# Designing a minibinder against ribosomal protein bL9

The target was large ribosomal subunit protein bL9 from Rubrobacteraceae.

Target sequence: MQVILTQDVDKIGQRGDIVDVSRGYVRNFLVPRNLAEVATPGKMEEARREMAESEERDRRLAERAEEIAATLNKSVITIEARTGEDERLFGSVTAANVADAVEKARGVRIDRRRVRMDEPIKSLGTHQVPIQVHGDVEASVKVIVVPKL

Starting minibinder: QEFDEMFREMRIALRRIPGEEERRKFAKFIRFFRRSDDREVRQQLFSVFMRRYRRLEREERRRRQ

A model of the two together, with the target as the first chain:
């Protein structure tokens, strides 16, 4: 008996999957718990369409993330900061500052939490800053901290 | 060389900056530029310097009008 899962079911499948299971399992477990519905030809076609659309969205997001990572990997982002005579910053450059600078320079909006800095930048010069773009797609942007004019 | 030309232009601009405090800021920037050995970094530093200098120059011109 074919059914469409309406929720993830351990060892059976994920939400949206079409699975072939016994009538007893459907009647006594899946339907009473609202975990599946009977797969009519129309429902099966709709489920396949929805699955294909979801897969296409995921593919587009991954492609977009790769494009963004490629752009960031070759980018040089300049941040101006106040320093004393010893090239130490009076303050620091935070993940939020880097995210804002990336958006301003490249039009790419990055959540500050995706900017992977162990500690704020406190000195002038070149710093490589890792960014988690999306999922497992990562980039490293070159950030140059220069004296404020 | 490309570096020598950028450095020369920055030094010429520095002489035209009227205030001592402003000259000190731009001079510090030039010292940082000299220590950079990455071509891409030097291009970015030069761009920032010249943009700020031209802004200052426009502000000076506006005061005279």
């Amino acid at each position: 008996m074919q059914v469409i899962l309406t929720q993830d079911v351990d060892k059976i499948g994920q939400r949206g999957d079409i699975v072939d299971v016994s009538r007893g399992y459907v009647r006594n477990f899946l339907v009473p718990r609202n975990l599946a519905e009977v797969a009519t030809p129309g429902k099966m076609e709709e489920a396949r369409r929805e699955m294909a659309e979801s897969e296409e969205r995921d593919r587009r997001l991954a492609e977009r993330a790769e494009e963004i990572a490629a752009t960031l990997n070759k980018s040089v982002i300049t941040i101006e900061a106040r320093t004393g005579e010893d090239e130490r910053l009076f303050g620091s450059v935070t993940a939020a500052n880097v995210a804002d600078a990336v958006e301003k320079a490249r039009g790419v909006r990055i959540d500050r939490r995706r900017v992977r800095m162990d500690e704020p930048i406190k000195s002038l010069g070149t710093h490589q800053v890792p960014i988690q773009v999306h999922g497992d797609v990562e980039a490293s942007v070159k950030v140059i901290v220069v004296p404020k004019l | 060389q490309e570096f020598d030309e950028m450095f020369r232009e920055m030094r010429i601009a520095l002489r035209r900056i009227p205030g001592e405090e402003e000259r000190r800021k731009f001079a510090k920037f030039i010292r940082f530029f000299r220590r950079s050995d990455d071509r891409e970094v030097r291009q970015q530093l030069f761009s920032v310097f010249m943009r700020r200098y031209r802004r200052l120059e426009r502000e000076e011109r506006r005061r005279r009008q």

All structures and binding effects described here were computed rather than measured, and may be mistaken.

## Helices 2 and 3 along the target's strands and tail

The first variant put leucine in place of Phe29 and proline in place of Arg35 on binder helix 2, and arginine in place of Glu40 on helix 3. It ranked worse than the starting design. Leu29 kept the same partners, but Pro35 gave up a salt bridge to target Glu87, and Arg40, although it hydrogen-bonded to the backbone of target Lys74, brought positive charge near target Lys142. Repulsion, the missing bridge and proline's tendency to disrupt helices could all have contributed.

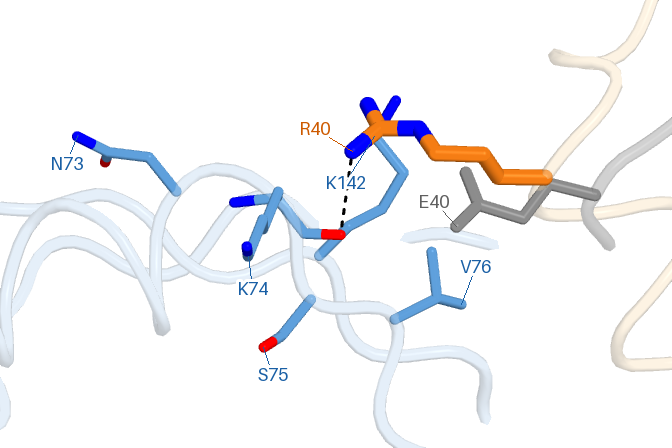
Arginine (orange) in place of Glu40 (gray), with target residues including Lys74, Val76 and Lys142 in blue. These views use one predicted model apiece and draw its polar contacts as dashes; the text follows the consensus of the predictions, so the two can differ.

Next came alanine in place of both Asp38, in the loop between these helices, and Val48 on helix 3, plus glutamate in place of Arg52. The variant underperformed in silico and could not be placed reliably on the target. Asp38 and Arg52 had formed salt bridges with target Lys142 and Glu80, respectively, which neither replacement could supply.

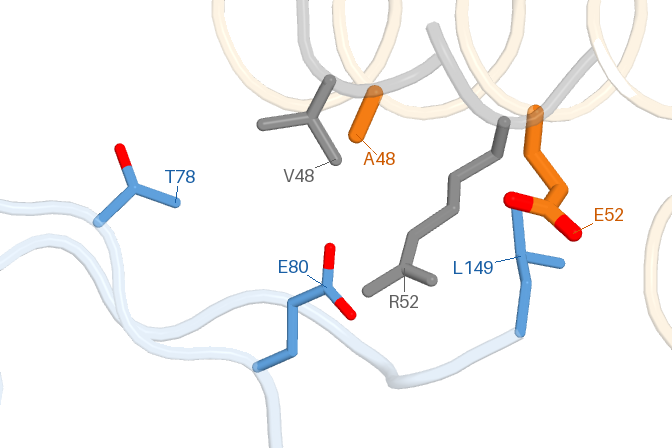
Glutamate in place of Arg52 and alanine in place of Val48, with target Thr78, Glu80 and Leu149.

On its own, leucine in place of Phe29 was computed to be unfavorable. Leucine still met target Val146, Pro147 and Leu149, but binder Phe32 lost touch with Pro147. The broader aromatic ring probably fitted this nonpolar stretch better.

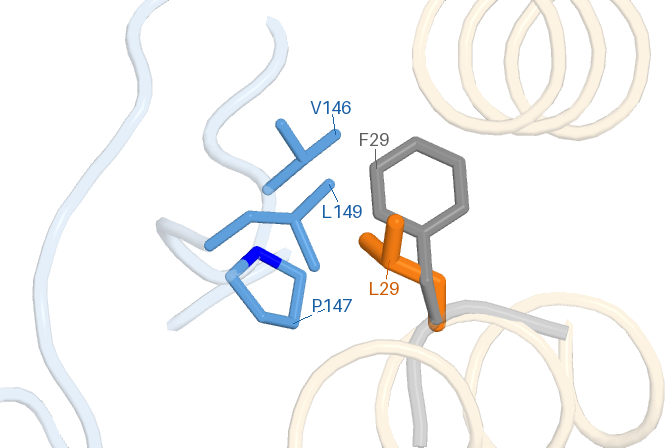
Leucine in place of Phe29, beside target Val146, Pro147 and Leu149.

Histidine in place of Phe32, one helical turn along, also ranked worse. Phenylalanine had covered target Leu124, Gly125, Val146 and Pro147, whereas histidine reached only Leu124. A polar ring likely suited this hydrophobic patch poorly.

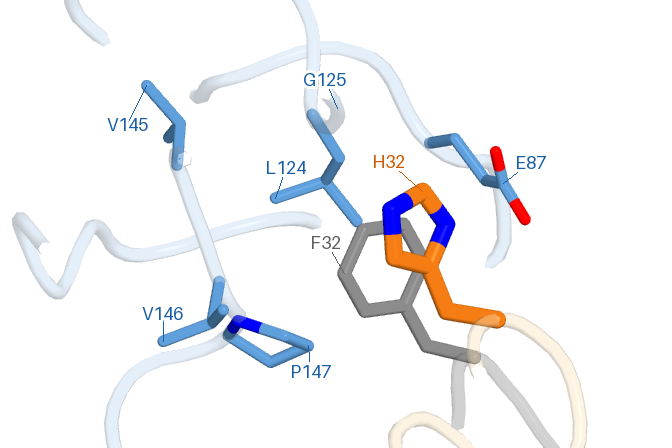
Histidine in place of Phe32, with target Leu124, Gly125, Val146 and Pro147.

A variant with serine in place of Phe32 and methionine in place of both Phe49 and Arg51 on helix 3 ranked far worse, with no dependable binding arrangement. Phe49 had only grazed the target, so the likelier causes were losing the Phe32 ring and the salt bridge from Arg51 to target Glu80.

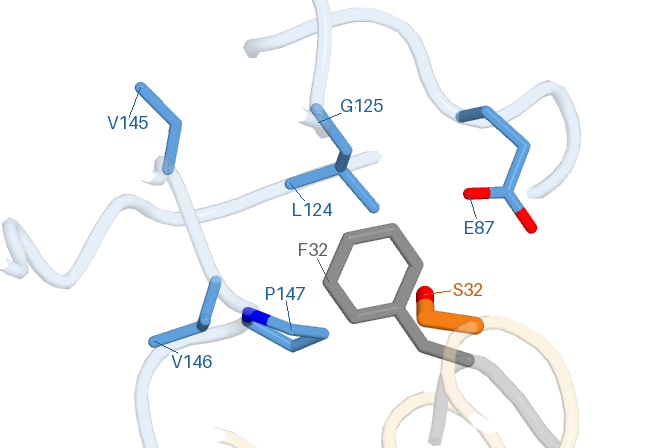
Serine in place of Phe32, with target Leu124, Gly125, Val146 and Pro147.

Helix 2 then received phenylalanine in place of Lys25, tryptophan in place of Phe26 and isoleucine in place of Phe29. This was computed to be strongly unfavorable, and the binder's position became uncertain. Both original phenylalanines had rested against Leu149 at the target's tail, and reshaping these neighboring side chains together may have spoiled that fit.

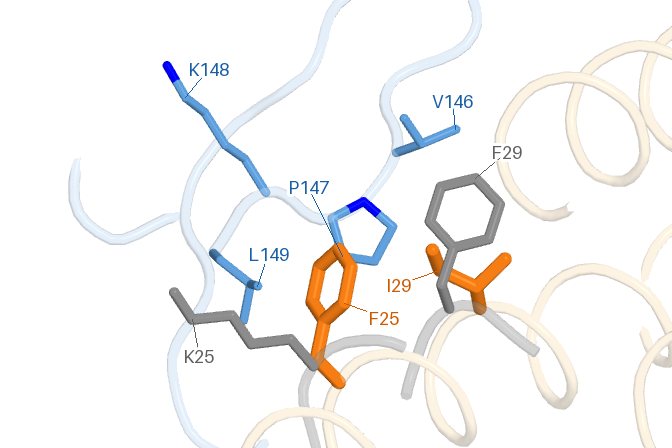
Isoleucine in place of Phe29 and phenylalanine in place of Lys25, with target residues Val146 through Leu149.

Alanine in place of Val41 on helix 3 left the ranking essentially unchanged and was not kept. Like valine, alanine touched target Ile144, suggesting that a methyl group sufficed there. Binder Arg52 lost its salt bridge to target Glu80 at no evident cost.

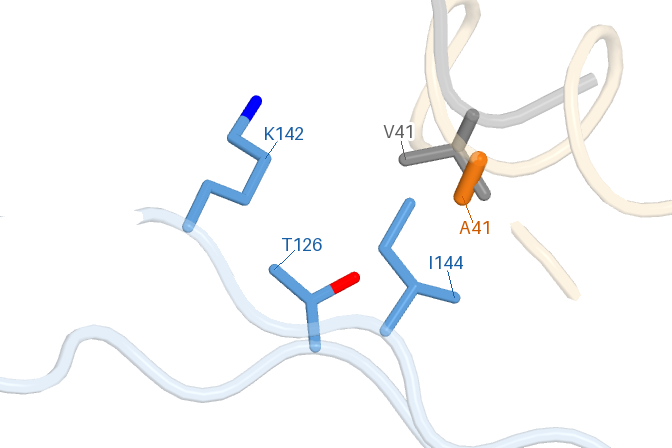
Alanine in place of Val41, near target Thr126, Lys142 and Ile144.

Leucine in place of Phe29 returned, now with valine in place of Leu45 and leucine in place of Arg52. The combination underperformed in silico. Leu29 lost contact with target Val146, and the shorter Val45 only brushed it, while Leu52 retained target Leu149 without the bridge to Glu80. Thinner packing around Val146 was a plausible cause.

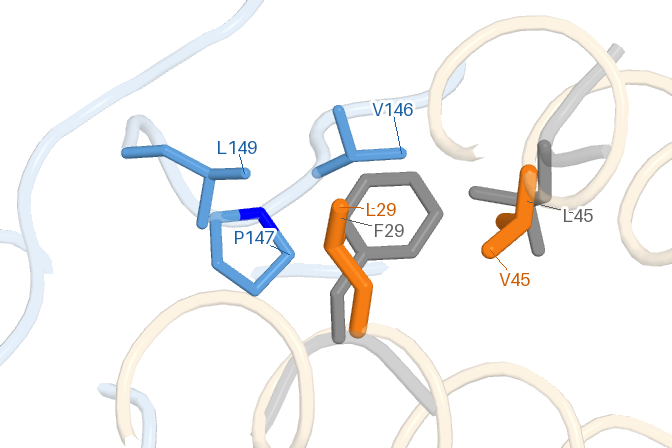
Leucine in place of Phe29 and valine in place of Leu45, with target Val146, Pro147 and Leu149.

## Around target Leu124, Glu87 and Lys142

Leucine in place of Lys28 on helix 2 ranked about the same, so the starting sequence remained the working design. Hydrogen bonds to target Thr83 gave way to packing against target Pro147, and binder Arg31 gained a salt bridge to target Glu87. However, binder Phe32 and Leu45 lost their respective contacts with Pro147 and Val146, perhaps cancelling the gains.

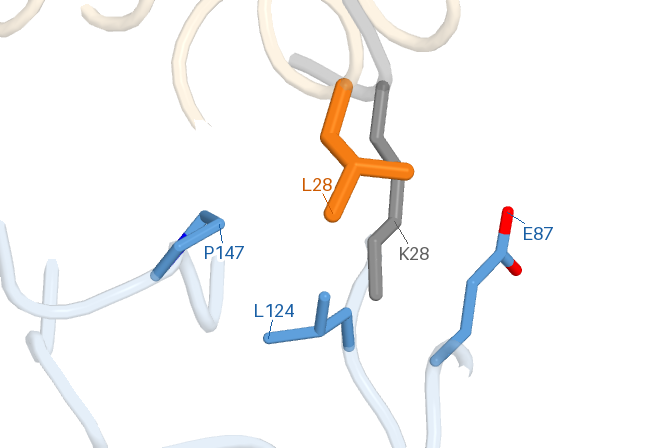
Leucine in place of Lys28 near target Glu87, Leu124 and Pro147, with the old binder overlaid on the new pose.

The next variant combined leucine in place of Phe32 with glutamate in place of both Gln44 and Arg55 on helix 3. It outperformed the start in silico and became the working design. Glu44 kept glutamine's contact with target Val76, reached Ile144 and hydrogen-bonded to Thr78, whose hydroxyl was a natural partner for a carboxylate. Leu32 touched only target Leu124, as histidine had, suggesting that nonpolar character mattered more there than reach. Position 55 had no lasting target contact before or after. No mutation could be credited individually.

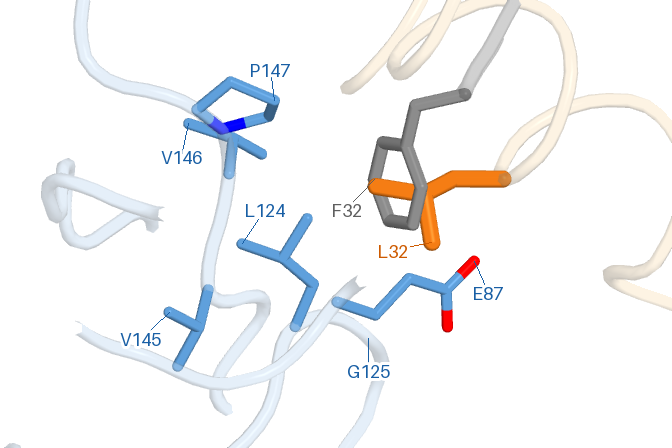
Leucine in place of Phe32, with target Leu124, Gly125, Val146 and Pro147.

On this background, asparagine in place of Asp38 ranked worse. Aspartate had nestled against target Lys142 in a salt bridge, while the similarly sized but neutral amide hardly reached it. This pointed to a need for negative charge in the binder's loop.

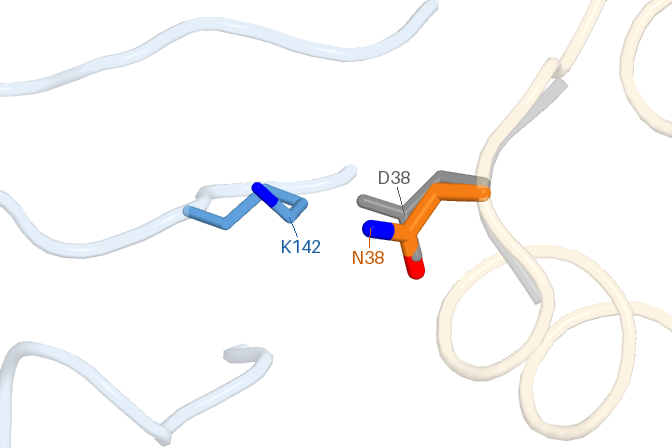
Asparagine in place of Asp38, beside target Lys142.

Leucine in place of Arg31 on helix 2 was computed to be favorable and was carried forward. Arginine had only skimmed target Glu87, and leucine made no persistent target contact, so the contacts did not explain the gain.

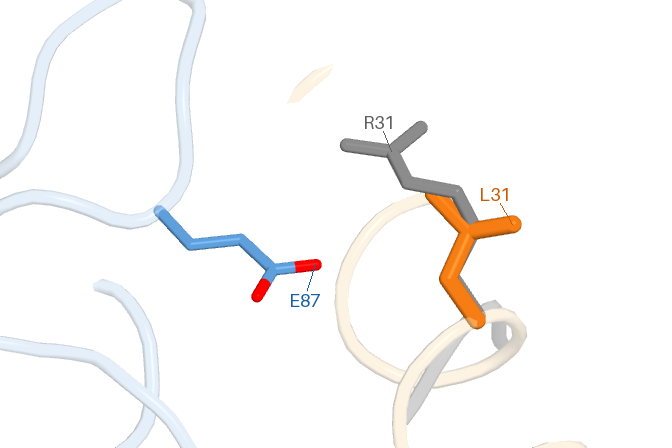
Leucine in place of Arg31, with target Glu87.

Leucine in place of Lys28 was then combined with glutamate in place of Asp38 and methionine in place of Arg52. This variant ranked better, and all three mutations entered the working design. Leu28 gave up a hydrogen bond to the backbone of target Gly84 but spanned both Leu124 and Pro147. Glu38 preserved the salt bridge to target Lys142 while lying against it, and Met52 exchanged the bridge to target Glu80 for packing, still touching Leu149.

Nearby, binder Lys25 gained contacts with target Pro147 and the Lys148 backbone, and binder Leu31 reached target Glu87, although binder Phe29 parted from Leu149. Broader nonpolar coverage may have helped, but Leu28 alone had been neutral earlier, and the gain could only be assigned to the set.

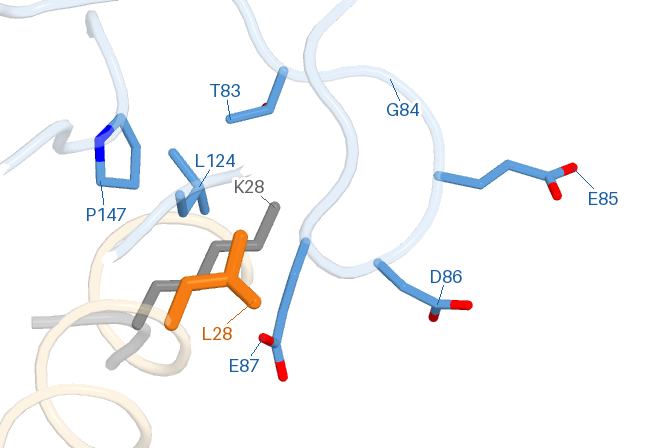
Leucine in place of Lys28, with target Leu124, Pro147 and the loop from Thr83 to Glu87.

## The hydrophobic patch and the strand surface at target Thr78

Valine in place of Leu28, leucine in place of Glu40 and aspartate in place of Glu44 together ranked far worse. Val28 kept the same partners, but binder Leu31 and Leu32 came away from target Glu87 and Leu124, respectively. Leu40 forfeited the salt bridge that Glu40 had by then formed with target Lys142. The shorter Asp44 still bonded to target Thr78 but no longer reached Ile144. The penalty may therefore have come from both helices.

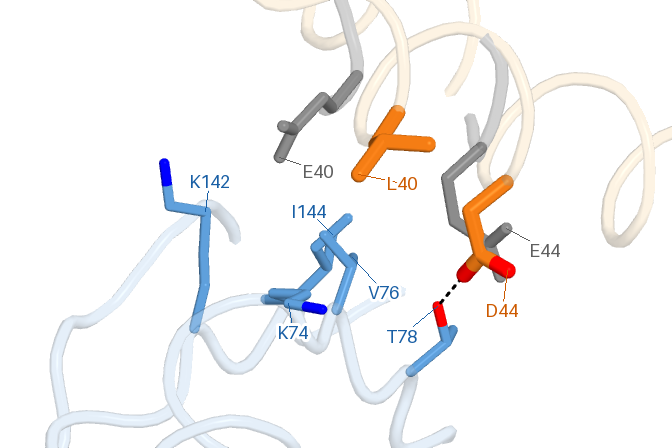
Aspartate in place of Glu44 and leucine in place of Glu40, with target Lys74, Val76, Thr78, Lys142 and Ile144.

With serine in place of Leu28, glutamine in place of Leu32 and alanine in place of Val41, the binder greatly underperformed in silico, and no trustworthy complex emerged. Because Ala41 had been tolerated earlier, suspicion fell on replacing the two leucines at target Leu124 with polar side chains, which are costly to bury without hydrogen-bond partners.

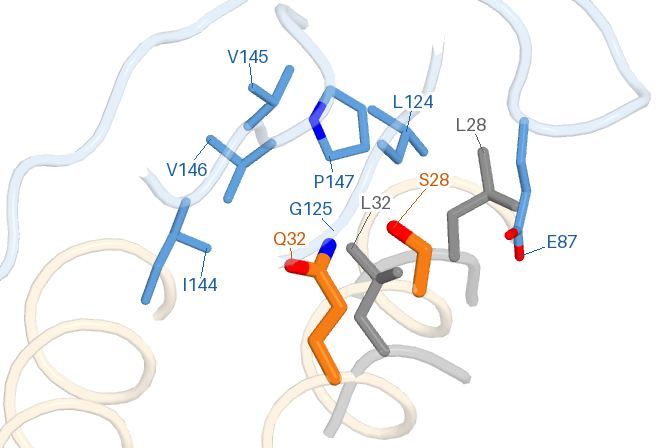
Glutamine in place of Leu32 and serine in place of Leu28, with target Leu124, Gly125, Val146 and Pro147.

Histidine in place of Glu44 was computed to be unfavorable. It retained the contacts with target Val76 and Ile144 and the hydrogen bond to Thr78, and binder Leu28 even gained a contact with target Asp86. The contacts left the result unexplained, though losing negative charge may have mattered.

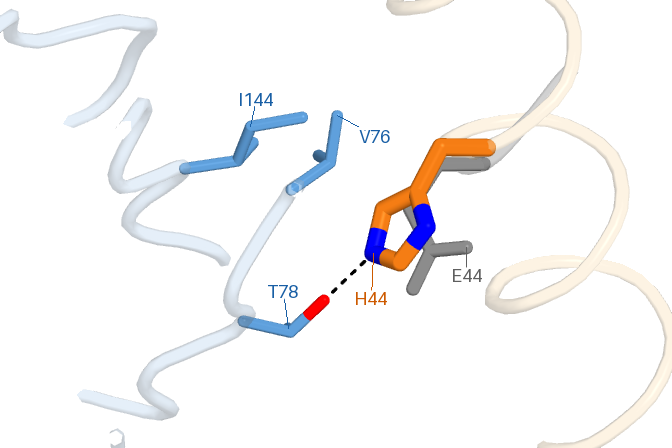
Histidine in place of Glu44, against target Val76, Thr78 and Ile144.

## The whole interface

The best design carried leucine in place of Lys28, Arg31 and Phe32, glutamate in place of Asp38, Gln44 and Arg55, and methionine in place of Arg52. It ranked far better than the start, and its interface was predicted with confidence.

Final minibinder: QEFDEMFREMRIALRRIPGEEERRKFALFILLFRRSDEREVRQELFSVFMRMYRELEREERRRRQ

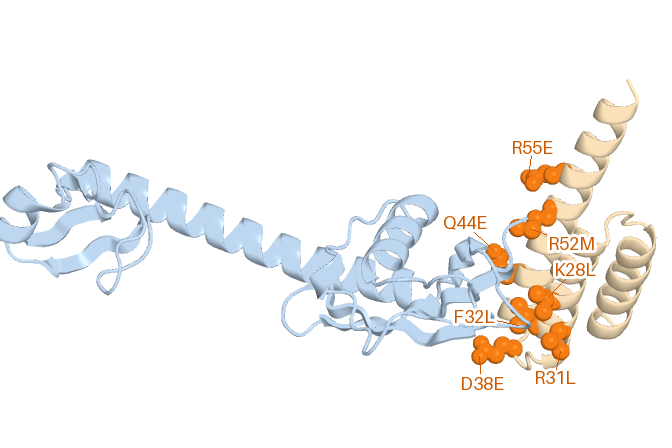
The final complex, with the target pale blue, the binder pale orange and side chains that differ from the start as orange spheres.

The predictions favored a hydrophobic face on binder helix 2: phenylalanine at 29 against target Val146 and Pro147, leucines at 28 and 32 over target Leu124, and leucine rather than arginine at 31. They also favored acidic side chains at binder positions 38 and 40 beside target Lys142, and glutamate at 44, long enough to touch target Ile144 while bonding to Thr78. The best design additionally held Phe26 and Met52 against target Leu149, and paired Arg35 with target Glu87, though none of these was tested alone. Position 41 accepted valine or alanine.

The clearest things to avoid were a polar residue at 32, leucine at 29, a neutral residue at 38 and histidine at 44. Less directly, the combined variants argued against serine at 28, proline at 35, positive charge near target Lys142 and a shorter side chain at 44.